# Side-chain substitutions in a minibinder against a DUF7079 protein

The target was a DUF7079 domain-containing protein from Burkholderiaceae: MTFMNEPLEIASRAPVWEALSELFVGKELQDYDYAAIAKALRESGYSLDELEQVLHQEVAPVFRSNLSPLAVPEMEGWAQETVATEVLAHLERKPRGLSRIVKRWIPAKTLPPLANERWIKVRSLLL

The starting design was a minibinder of 65 residues: MNLGEVVRKMIEAIAQSDSFDDFKEYKRKEFMEEEGMSDAQARALVRKHARGYRRLFRKVKRAQQ

Computed backbone of the complex, before any changes:
Amino acid sequence: MTFMNEPLEIASRAPVWEALSELFVGKELQDYDYAAIAKALRESGYSLDELEQVLHQEVAPVFRSNLSPLAVPEMEGWAQETVATEVLAHLERKPRGLSRIVKRWIPAKTLPPLANERWIKVRSLLL
Amino acid sequence: MNLGEVVRKMIEAIAQSDSFDDFKEYKRKEFMEEEGMSDAQARALVRKHARGYRRLFRKVKRAQQ
């Protein structure tokens, strides 16, 4: 067995991070945007439960501020490299192994209302 | 470019780098050559991404052990 460790998992997860980051852009999302997000997530092979965990624990903490009423928001989104580096920087501040244990005790933070509405639409396309 | 190929290329470049500083220099040159950035723009972008790059760098190097 080749040791297909965490770096290769990061490479496979980066498209998931990028797709989920689109839930936090400032522009109005159209049907084709939701379809593209859903397609990327479906192609990832991650389950809905895994996608919700990644969204709540890894992506939202990084990008939720873009939907703050006080923000000057990024309207169109972020490139995959930008999303990956920002999420990785966030994960550095929270040790991954410890985060798994702590996550069982700390409820996931609620999404900003707009991101949640967008996620509900994407999730319906995945069902 | 295929899904995940951007990060996979970074992983390969890190695997070939002797140090984190070497990897940052690789990315600076890549931004200038492939994206057309000035030296100042490339350095600024590398600096902005440095924490994420360092985390990926550490993970790749740990995996090589």
């Amino acid at each position: 067995m080749t040791f297909m460790n965490e770096p290769l998992e990061i490479a496979s997860r980066a498209p998931v991070w990028e797709a989920l980051s689109e839930l936090f852009v400032g522009k109005e999302l159209q049907d084709y945007d939701y379809a593209a997000i859903a397609k990327a997530l479906r192609e990832s092979g991650y389950s809905l439960d895994e996608l919700e965990q990644v969204l709540h624990q890894e992506v939202a903490p990084v990008f939720r501020s873009n939907l703050s009423p006080l923000a000057v928001p990024e309207m169109e989104g972020w490139a995959q490299e930008t999303v990956a580096t920002e999420v990785l920087a966030h994960l550095e501040r929270k040790p991954r192994g410890l985060s798994r244990i702590v996550k069982r005790w700390i409820p996931a933070k609620t999404l900003p209302p707009l991101a949640n509405e967008r996620w509900i639409k994407v999730r319906s396309l995945l069902l | 470019m295929n899904l995940g190929e951007v990060v996979r290329k970074m992983i390969e470049a890190i695997a070939q780098s002797d140090s984190f500083d070497d990897f940052k220099e690789y990315k600076r040159k890549e931004f200038m050559e492939e994206e057309g950035m000035s030296d100042a723009q490339a350095r600024a972008l590398v600096r902005k991404h440095a924490r994420g790059y360092r985390r990926l760098f550490r993970k790749v190097k740990r995996a090589q052990q």

The site lay mainly on two helical stretches of the target. One ran from Glu6 to Glu18 and included the nonpolar Pro7, Ile10, Ala11 and Ala14. The other ran from Gln80 to Arg93 and mixed nonpolar side chains with threonines and charged residues.

All structures and binding outcomes here were predicted computationally, and none was measured in an experiment. Each mutant was built from and compared with the parent sequence, meaning the best design up to that point. Substitutions always refer to the binder.

## Positions across the binder's three helices

The Gly4Ile mutant's predicted affinity sank below that of the starting design. The substitution put a bulky, branched side chain at a position in helix 1 that had carried none. Neither design could be placed reliably on the target, so contacts offered no explanation.

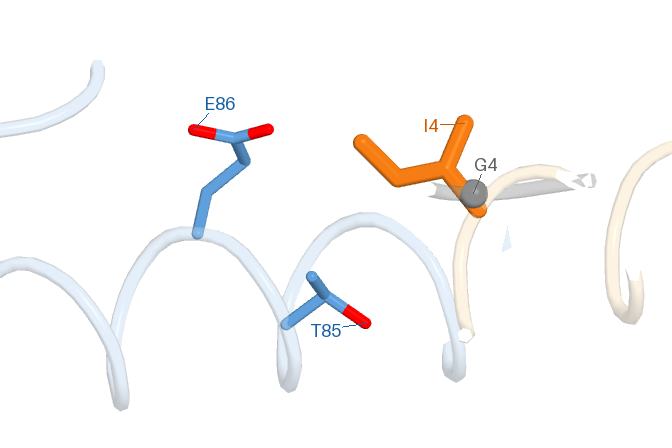
Gly4Ile near target Thr85 and Glu86, with the old binder laid onto the new pose, the old residue in gray, the new one in orange and target residues in blue. Only one of the repeated predictions is pictured each time, with dashes for its possible hydrogen bonds; a bond that most other predictions lack is treated as absent in the text.

Lys27His with Tyr53Asn likely disfavored complex formation. The pair replaced a long, positive side chain in helix 2 and an aromatic ring in helix 3 with shorter polar groups. The binding geometry remained uncertain, and the two effects could not be separated.

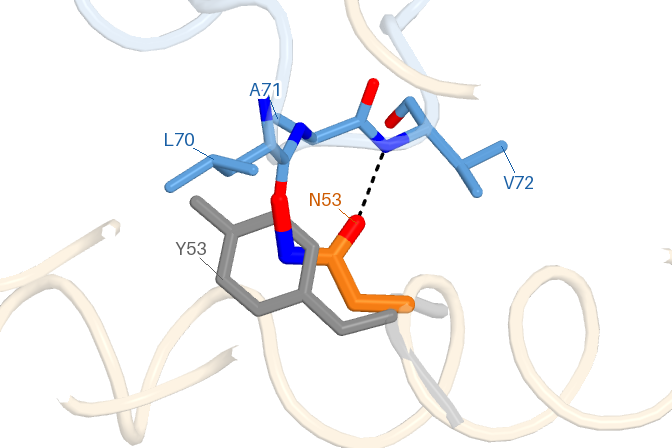
Tyr53Asn near target Leu70, Ala71 and Val72, with the old binder laid onto the new pose.

In this binder, Ile11Phe was predicted to reduce binding. It kept this helix 1 position hydrophobic but exchanged a branched chain for a larger, flat ring. Without a dependable model of the complex, the cause stayed unclear.

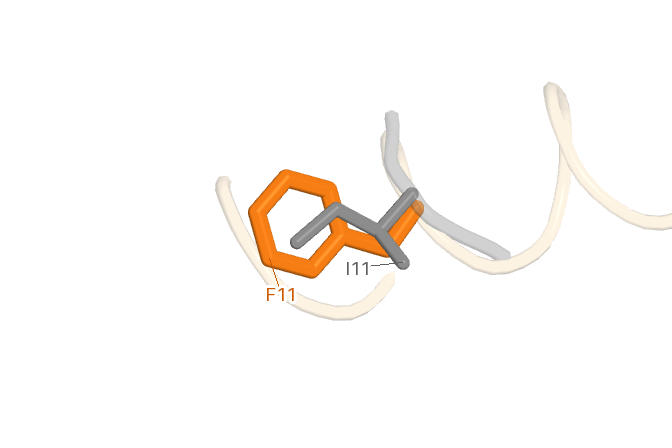
Ile11Phe, with the old binder laid onto the new pose and no target residue near enough to draw.

Calculations indicated that Leu3Ala with Leu56Ala disfavored complex formation. Trimming these leucines in helices 1 and 3 removed nonpolar surface of the kind that can support a fold or an interface, but no trustworthy pose showed which had suffered. The starting design remained the parent sequence.

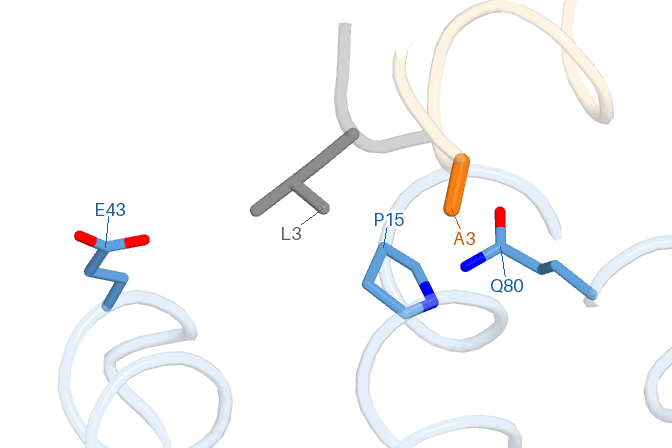
Leu3Ala with target Pro15, Glu43 and Gln80.

## Around target Thr85, Ala11 and Pro7

Incorporating His49Asn was expected to boost affinity greatly. The binder now took a well-defined position, with Asn49 in helix 3 hydrogen bonding to target Thr82 and Thr85 and resting against the latter. An amide can both donate and accept hydrogen bonds, which suits threonine hydroxyls, and this pairing may have helped settle the complex in this particular sequence. The mutant became the parent sequence.

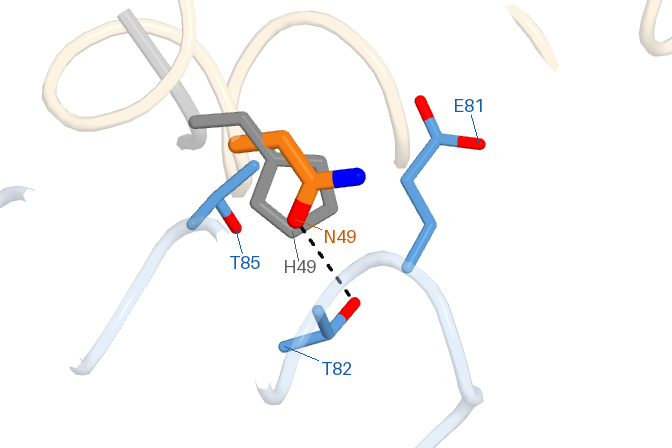
His49Asn with target Glu81, Thr82 and Thr85.

The Arg8Leu mutant's computed affinity fell below that of the parent sequence. Arginine and leucine both lay against target Ala11 from helix 1, so the contacts did not account for the loss. Arg8 was kept.

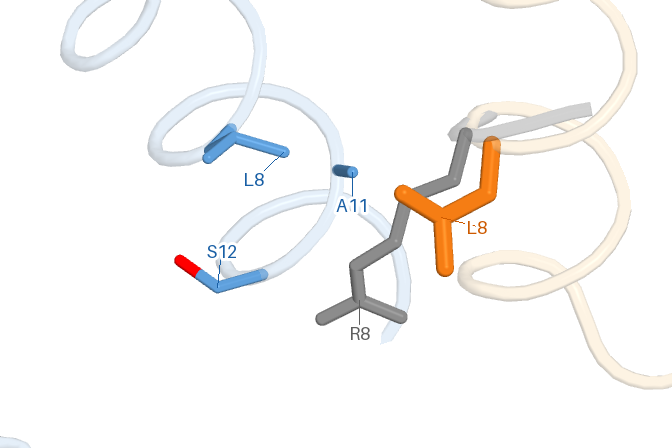
Arg8Leu with target Leu8, Ala11 and Ser12.

Ile11Ala was predicted to strongly disfavor complex formation. Binder Ile11 had packed against target Pro7, and with alanine the binder could no longer be positioned with confidence. A methyl group was probably too short to cover the nonpolar proline ring. Since phenylalanine had also fared poorly, the position seemed to need a particular size and shape.

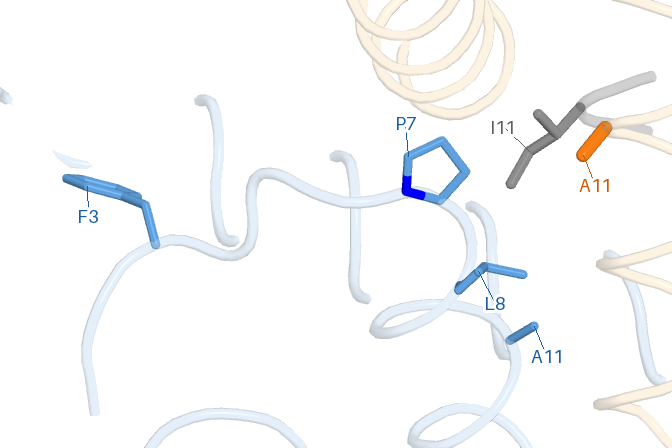
Ile11Ala with target Phe3, Pro7, Leu8 and Ala11.

## The patches at target Leu88 and Ala14

In this binder, Glu12His with Arg55Tyr greatly boosted modelled binding. Neither residue at position 12, in helix 1, kept a steady contact with the target. In helix 3, Arg55 had touched target Leu88, whereas Tyr55 spread over Leu88, Leu91 and Glu92.

Elsewhere, binder Arg51 gained a salt bridge to target Glu92, binder Leu56 met target Ile10, and the backbone of binder Leu3 hydrogen bonded to target Glu18. An uncharged side chain plausibly suited the target leucines better, although a contribution from His12 could not be excluded. Both substitutions were carried forward.

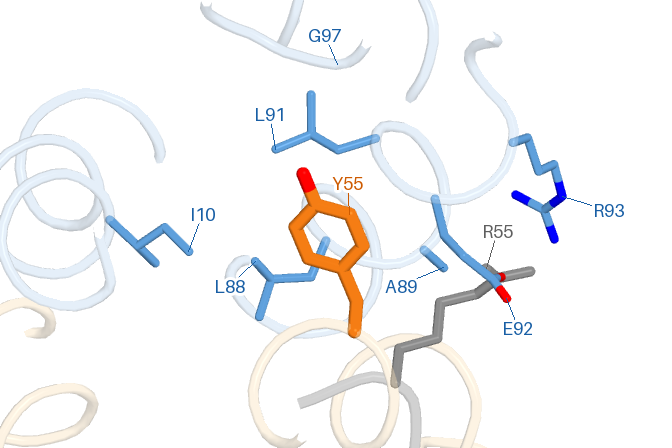
Arg55Tyr with target Ile10, Leu88, Leu91 and Glu92.

Calculations indicated that Leu3Phe strongly disfavored complex formation. Leu3, at the start of helix 1, had nestled among target Ala14, Glu18, Gln80, Val83 and Ala84, bridging both helical stretches. Phenylalanine reached only Pro15, Glu18 and Gln80, and the backbone hydrogen bonds from binder residue 3 to target Glu18 and from binder Met1 to target Gln80 disappeared. The rigid ring apparently could not enter the space that leucine filled.

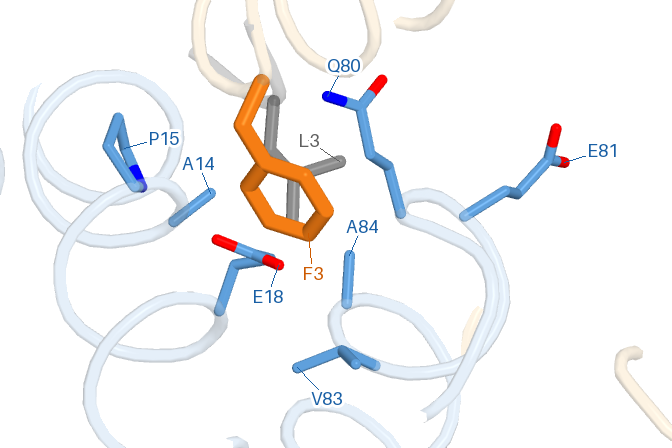
Leu3Phe with target Ala14, Pro15, Glu18, Gln80, Val83 and Ala84.

Incorporating Ile11Ala and Tyr55Ser was expected to reduce affinity sharply. Ala11 let go of target Pro7. Ser55 still touched target Leu88 and hydrogen bonded to Glu92, but no longer reached Leu91. The binder also lost the Arg51 salt bridge and the Leu3 backbone hydrogen bond. Because Ile11Ala had been very damaging alone, the result said little about serine.

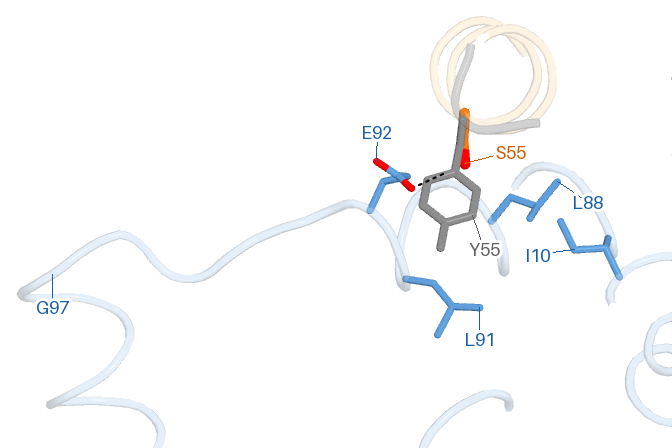
Tyr55Ser with target Leu88, Leu91 and Glu92.

With Gly4Ile and Tyr55Met, predicted affinity sank far below that of the parent sequence. Gly4 had only grazed target Ala11, Ala14 and Pro15, while Ile4 pressed against Ala11, Ser12 and Pro15. Met55 retained target Glu92 but left both leucines. Binder Leu3 lost target Val83, and the backbone hydrogen bonds of binder Met1 and Leu3 broke. Bulk at position 4 may have lifted the start of helix 1, though methionine could have shared the blame.

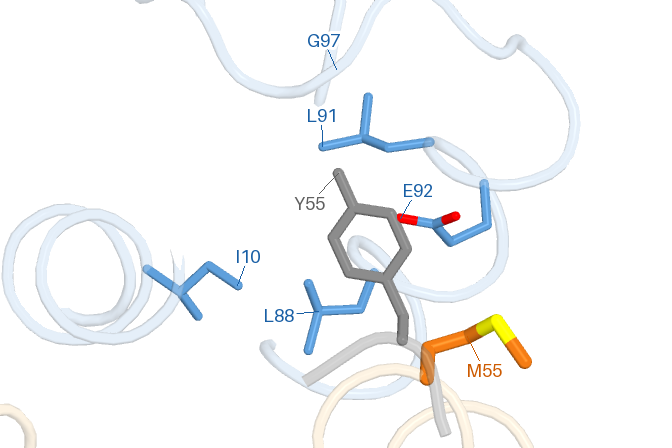
Tyr55Met with target Leu88, Leu91 and Glu92.

Tyr55Leu likely left complex formation about the same. Leucine lay against target Ala89 and Glu92, giving up tyrosine's contacts with Leu88 and Leu91. The binder's Arg51 salt bridge and Leu56 packing were lost, while its Val6 and Met10 met target Glu81 and its Lys48 met target Thr82. These shifts may have balanced out, suggesting that an aromatic ring was not essential. The parent sequence kept Tyr55.

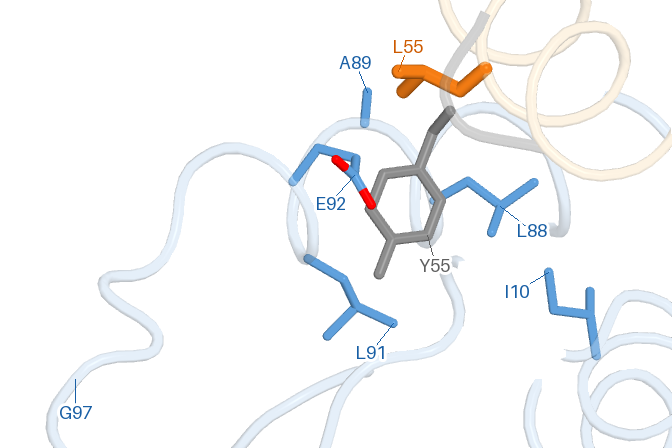
Tyr55Leu with target Leu88, Ala89, Leu91 and Glu92.

In this binder, Leu3His with Val7Met greatly reduced computed binding. His3 merely brushed target Pro15 and Glu43, and the backbone hydrogen bonds of binder residues 1 and 3 were lost. One helical turn along, Val7 had contacted target Ile10 and Ala11, whereas Met7 reached Ala11, Ala14 and Ala84. The polar histidine ring probably suited leucine's niche poorly, but neither substitution was tested alone.

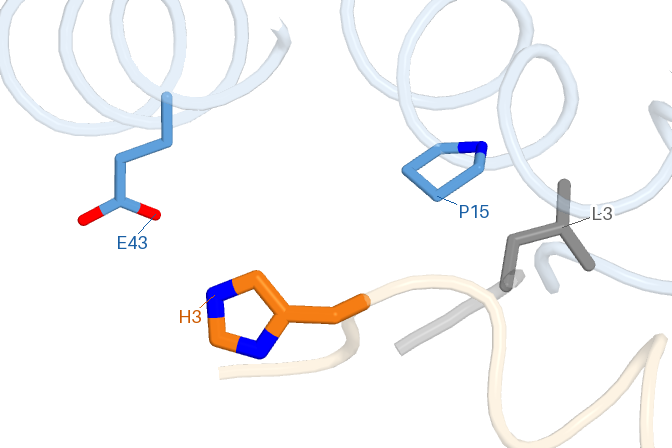
Leu3His near target Pro15 and Glu43, with the old binder laid onto the new pose.

## Target Glu81 and the neighboring threonines

Calculations indicated that Phe31Arg with Tyr55Val favored complex formation. In helix 2, Phe31 had leaned on target Glu81, and Arg31 formed a salt bridge with it. Val55 kept target Leu88 and Glu92 but not Leu91. Binder Val6 met target Glu81, binder Lys59 met target Ile10, and binder Asn49 regained a hydrogen bond to target Thr82, while the Arg51 salt bridge was lost.

A positive side chain is a more natural partner for a carboxylate than a phenyl ring is, which made Arg31 a plausible contributor, though its effect was not isolated. Both substitutions entered the parent sequence.

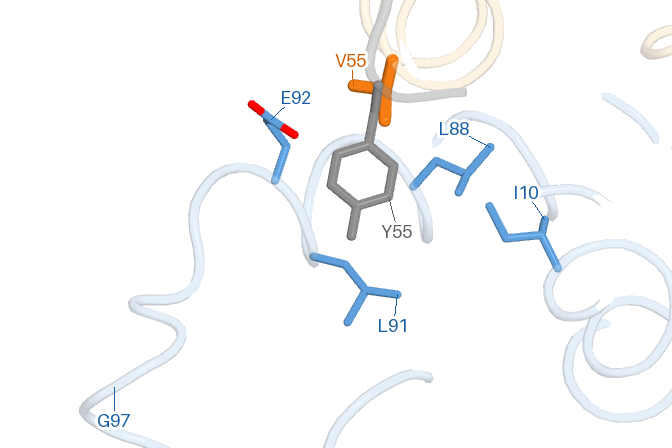
Tyr55Val with target Ile10, Leu88, Leu91 and Glu92.

Incorporating Asn49His was expected to leave affinity roughly unaltered. Histidine kept the hydrogen bond to target Thr82, lost the one to Thr85, and packed against Glu81 and both threonines. Binder Arg51 also recovered its salt bridge to target Glu92. Asparagine's large earlier advantage therefore seemed to depend on the surrounding sequence, perhaps mattering less once other contacts held the binder in place. Asn49 stayed.

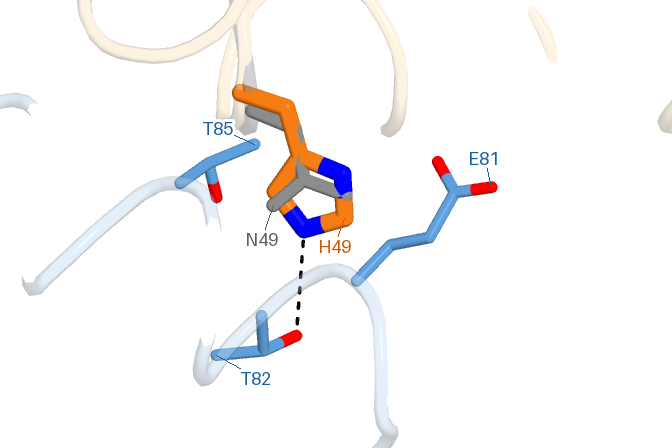
Asn49His with target Glu81, Thr82 and Thr85.

## The surface from target Gln80 to Arg93

With Leu3Gln and Arg31Asn, modelled affinity dropped far below that of the parent sequence. Gln3 left the niche that leucine had occupied and hydrogen bonded to target Glu43. The short, neutral Asn31 lost the salt bridge to target Glu81 and found no lasting partner. Hydrogen bonds from binder Met1 to target Gln80 and from binder Asn49 to target Thr82 also vanished. Lost nonpolar packing, lost charge pairing or both could have caused the decline.

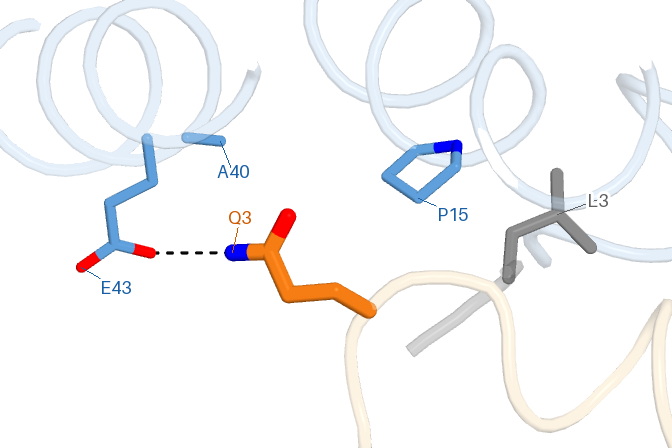
Leu3Gln near target Pro15, Ala40 and Glu43, with the old binder laid onto the new pose.

His12Glu with Val55Arg, which restored two starting residues, likely disfavored complex formation. Position 12 again had no persistent contact, and Arg55 touched target Leu88 and Glu92 as valine had. Binder Asn49 lost its bond to target Thr82, and binder Arg51 moved off target Ala89. Arginine may have suited the leucine patch less well, or Glu12 may have added unfavorable charge near an acidic site, and the contacts did not distinguish these possibilities.

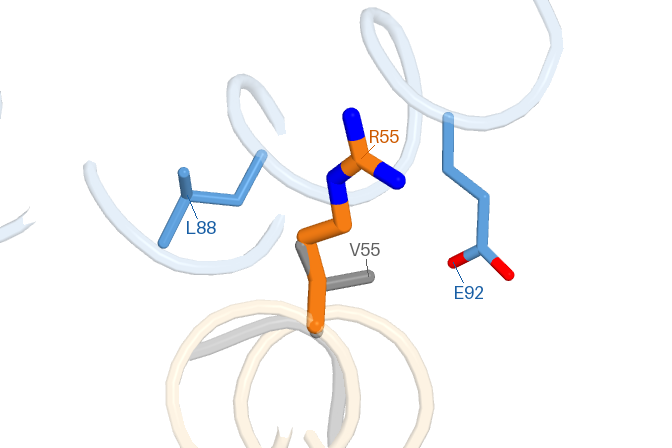
Val55Arg with target Leu88 and Glu92.

Leu3Phe, now applied to the parent sequence carrying Arg31 and Val55, was predicted to reduce binding severely. The ring again sat against target Pro15, Glu18 and Gln80, abandoning leucine's contacts with Ala14, Val83 and Ala84. The backbone hydrogen bonds of binder residues 1 and 3 went too, as did the bond from binder Asn49 to target Thr82. Gains elsewhere had apparently not made this niche more tolerant.

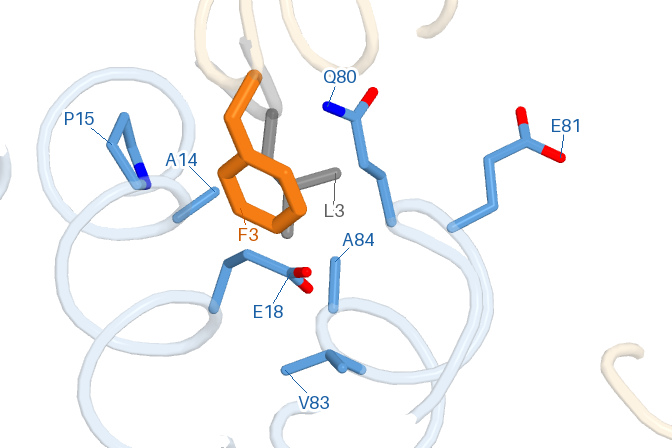
Leu3Phe with target Ala14, Pro15, Glu18, Gln80, Val83 and Ala84.

Calculations indicated that Leu3Trp with Arg51Met strongly disfavored complex formation. Trp3 touched only target Pro15 and Glu18, and the same hydrogen bonds were lost as with phenylalanine. In helix 3, Met51 preserved the contact with target Ala89 and removed a positive charge close to target Arg93, which in principle should ease repulsion. The oversized tryptophan was thus the likelier cause, although methionine's own effect remained unknown.

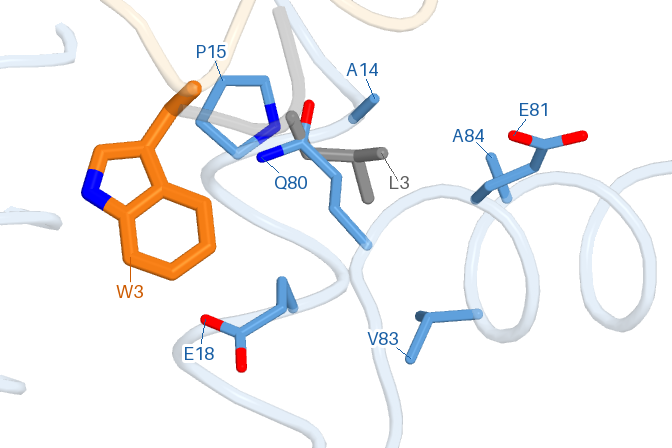
Leu3Trp with target Ala14, Pro15, Glu18, Gln80, Val83 and Ala84.

## The interface as a whole

The best design carried Glu12His, Phe31Arg, His49Asn and Arg55Val, and was predicted to bind far better than the starting design: MNLGEVVRKMIHAIAQSDSFDDFKEYKRKERMEEEGMSDAQARALVRKNARGYRVLFRKVKRAQQ

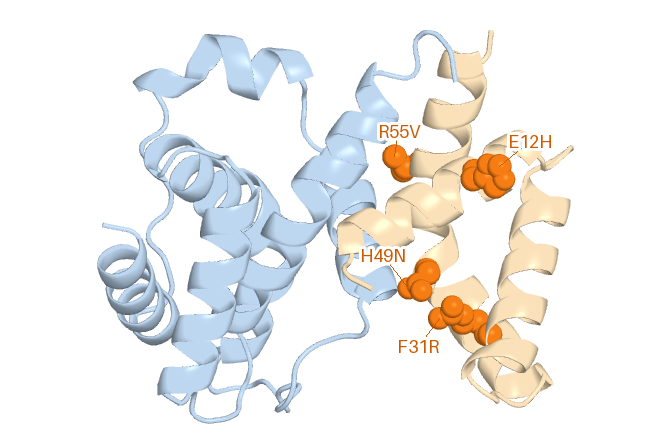
The final complex, with the target in pale blue, the binder in pale orange and the side chains that differ from the start as orange spheres.

The predictions favored a closely fitted aliphatic face on binder helix 1. Leucine at position 3 filled the niche by target Ala14, Val83 and Ala84, accompanied by backbone hydrogen bonds to target Glu18 and Gln80, and isoleucine at position 11 covered target Pro7. Glycine was preferred to isoleucine at position 4, and arginine to leucine at position 8.

Around target Glu81, the favored design supplied positive charge through Lys27 and Arg31 and a hydrogen bond through Tyr53. Position 49 offered a hydrogen-bonding partner to the target threonines, with asparagine matching or beating histidine according to context. At position 55, near target Leu88 and Glu92, the better designs carried tyrosine, leucine or valine, always alongside His12.

The predictions argued against shrinking Ile11 or making it aromatic, adding bulk at Gly4, and restoring Glu12 and Arg55 together. Most consistently, they disfavored replacing Leu3: every mutant with a smaller, polar or aromatic residue there fared worse, although only phenylalanine was tested on its own.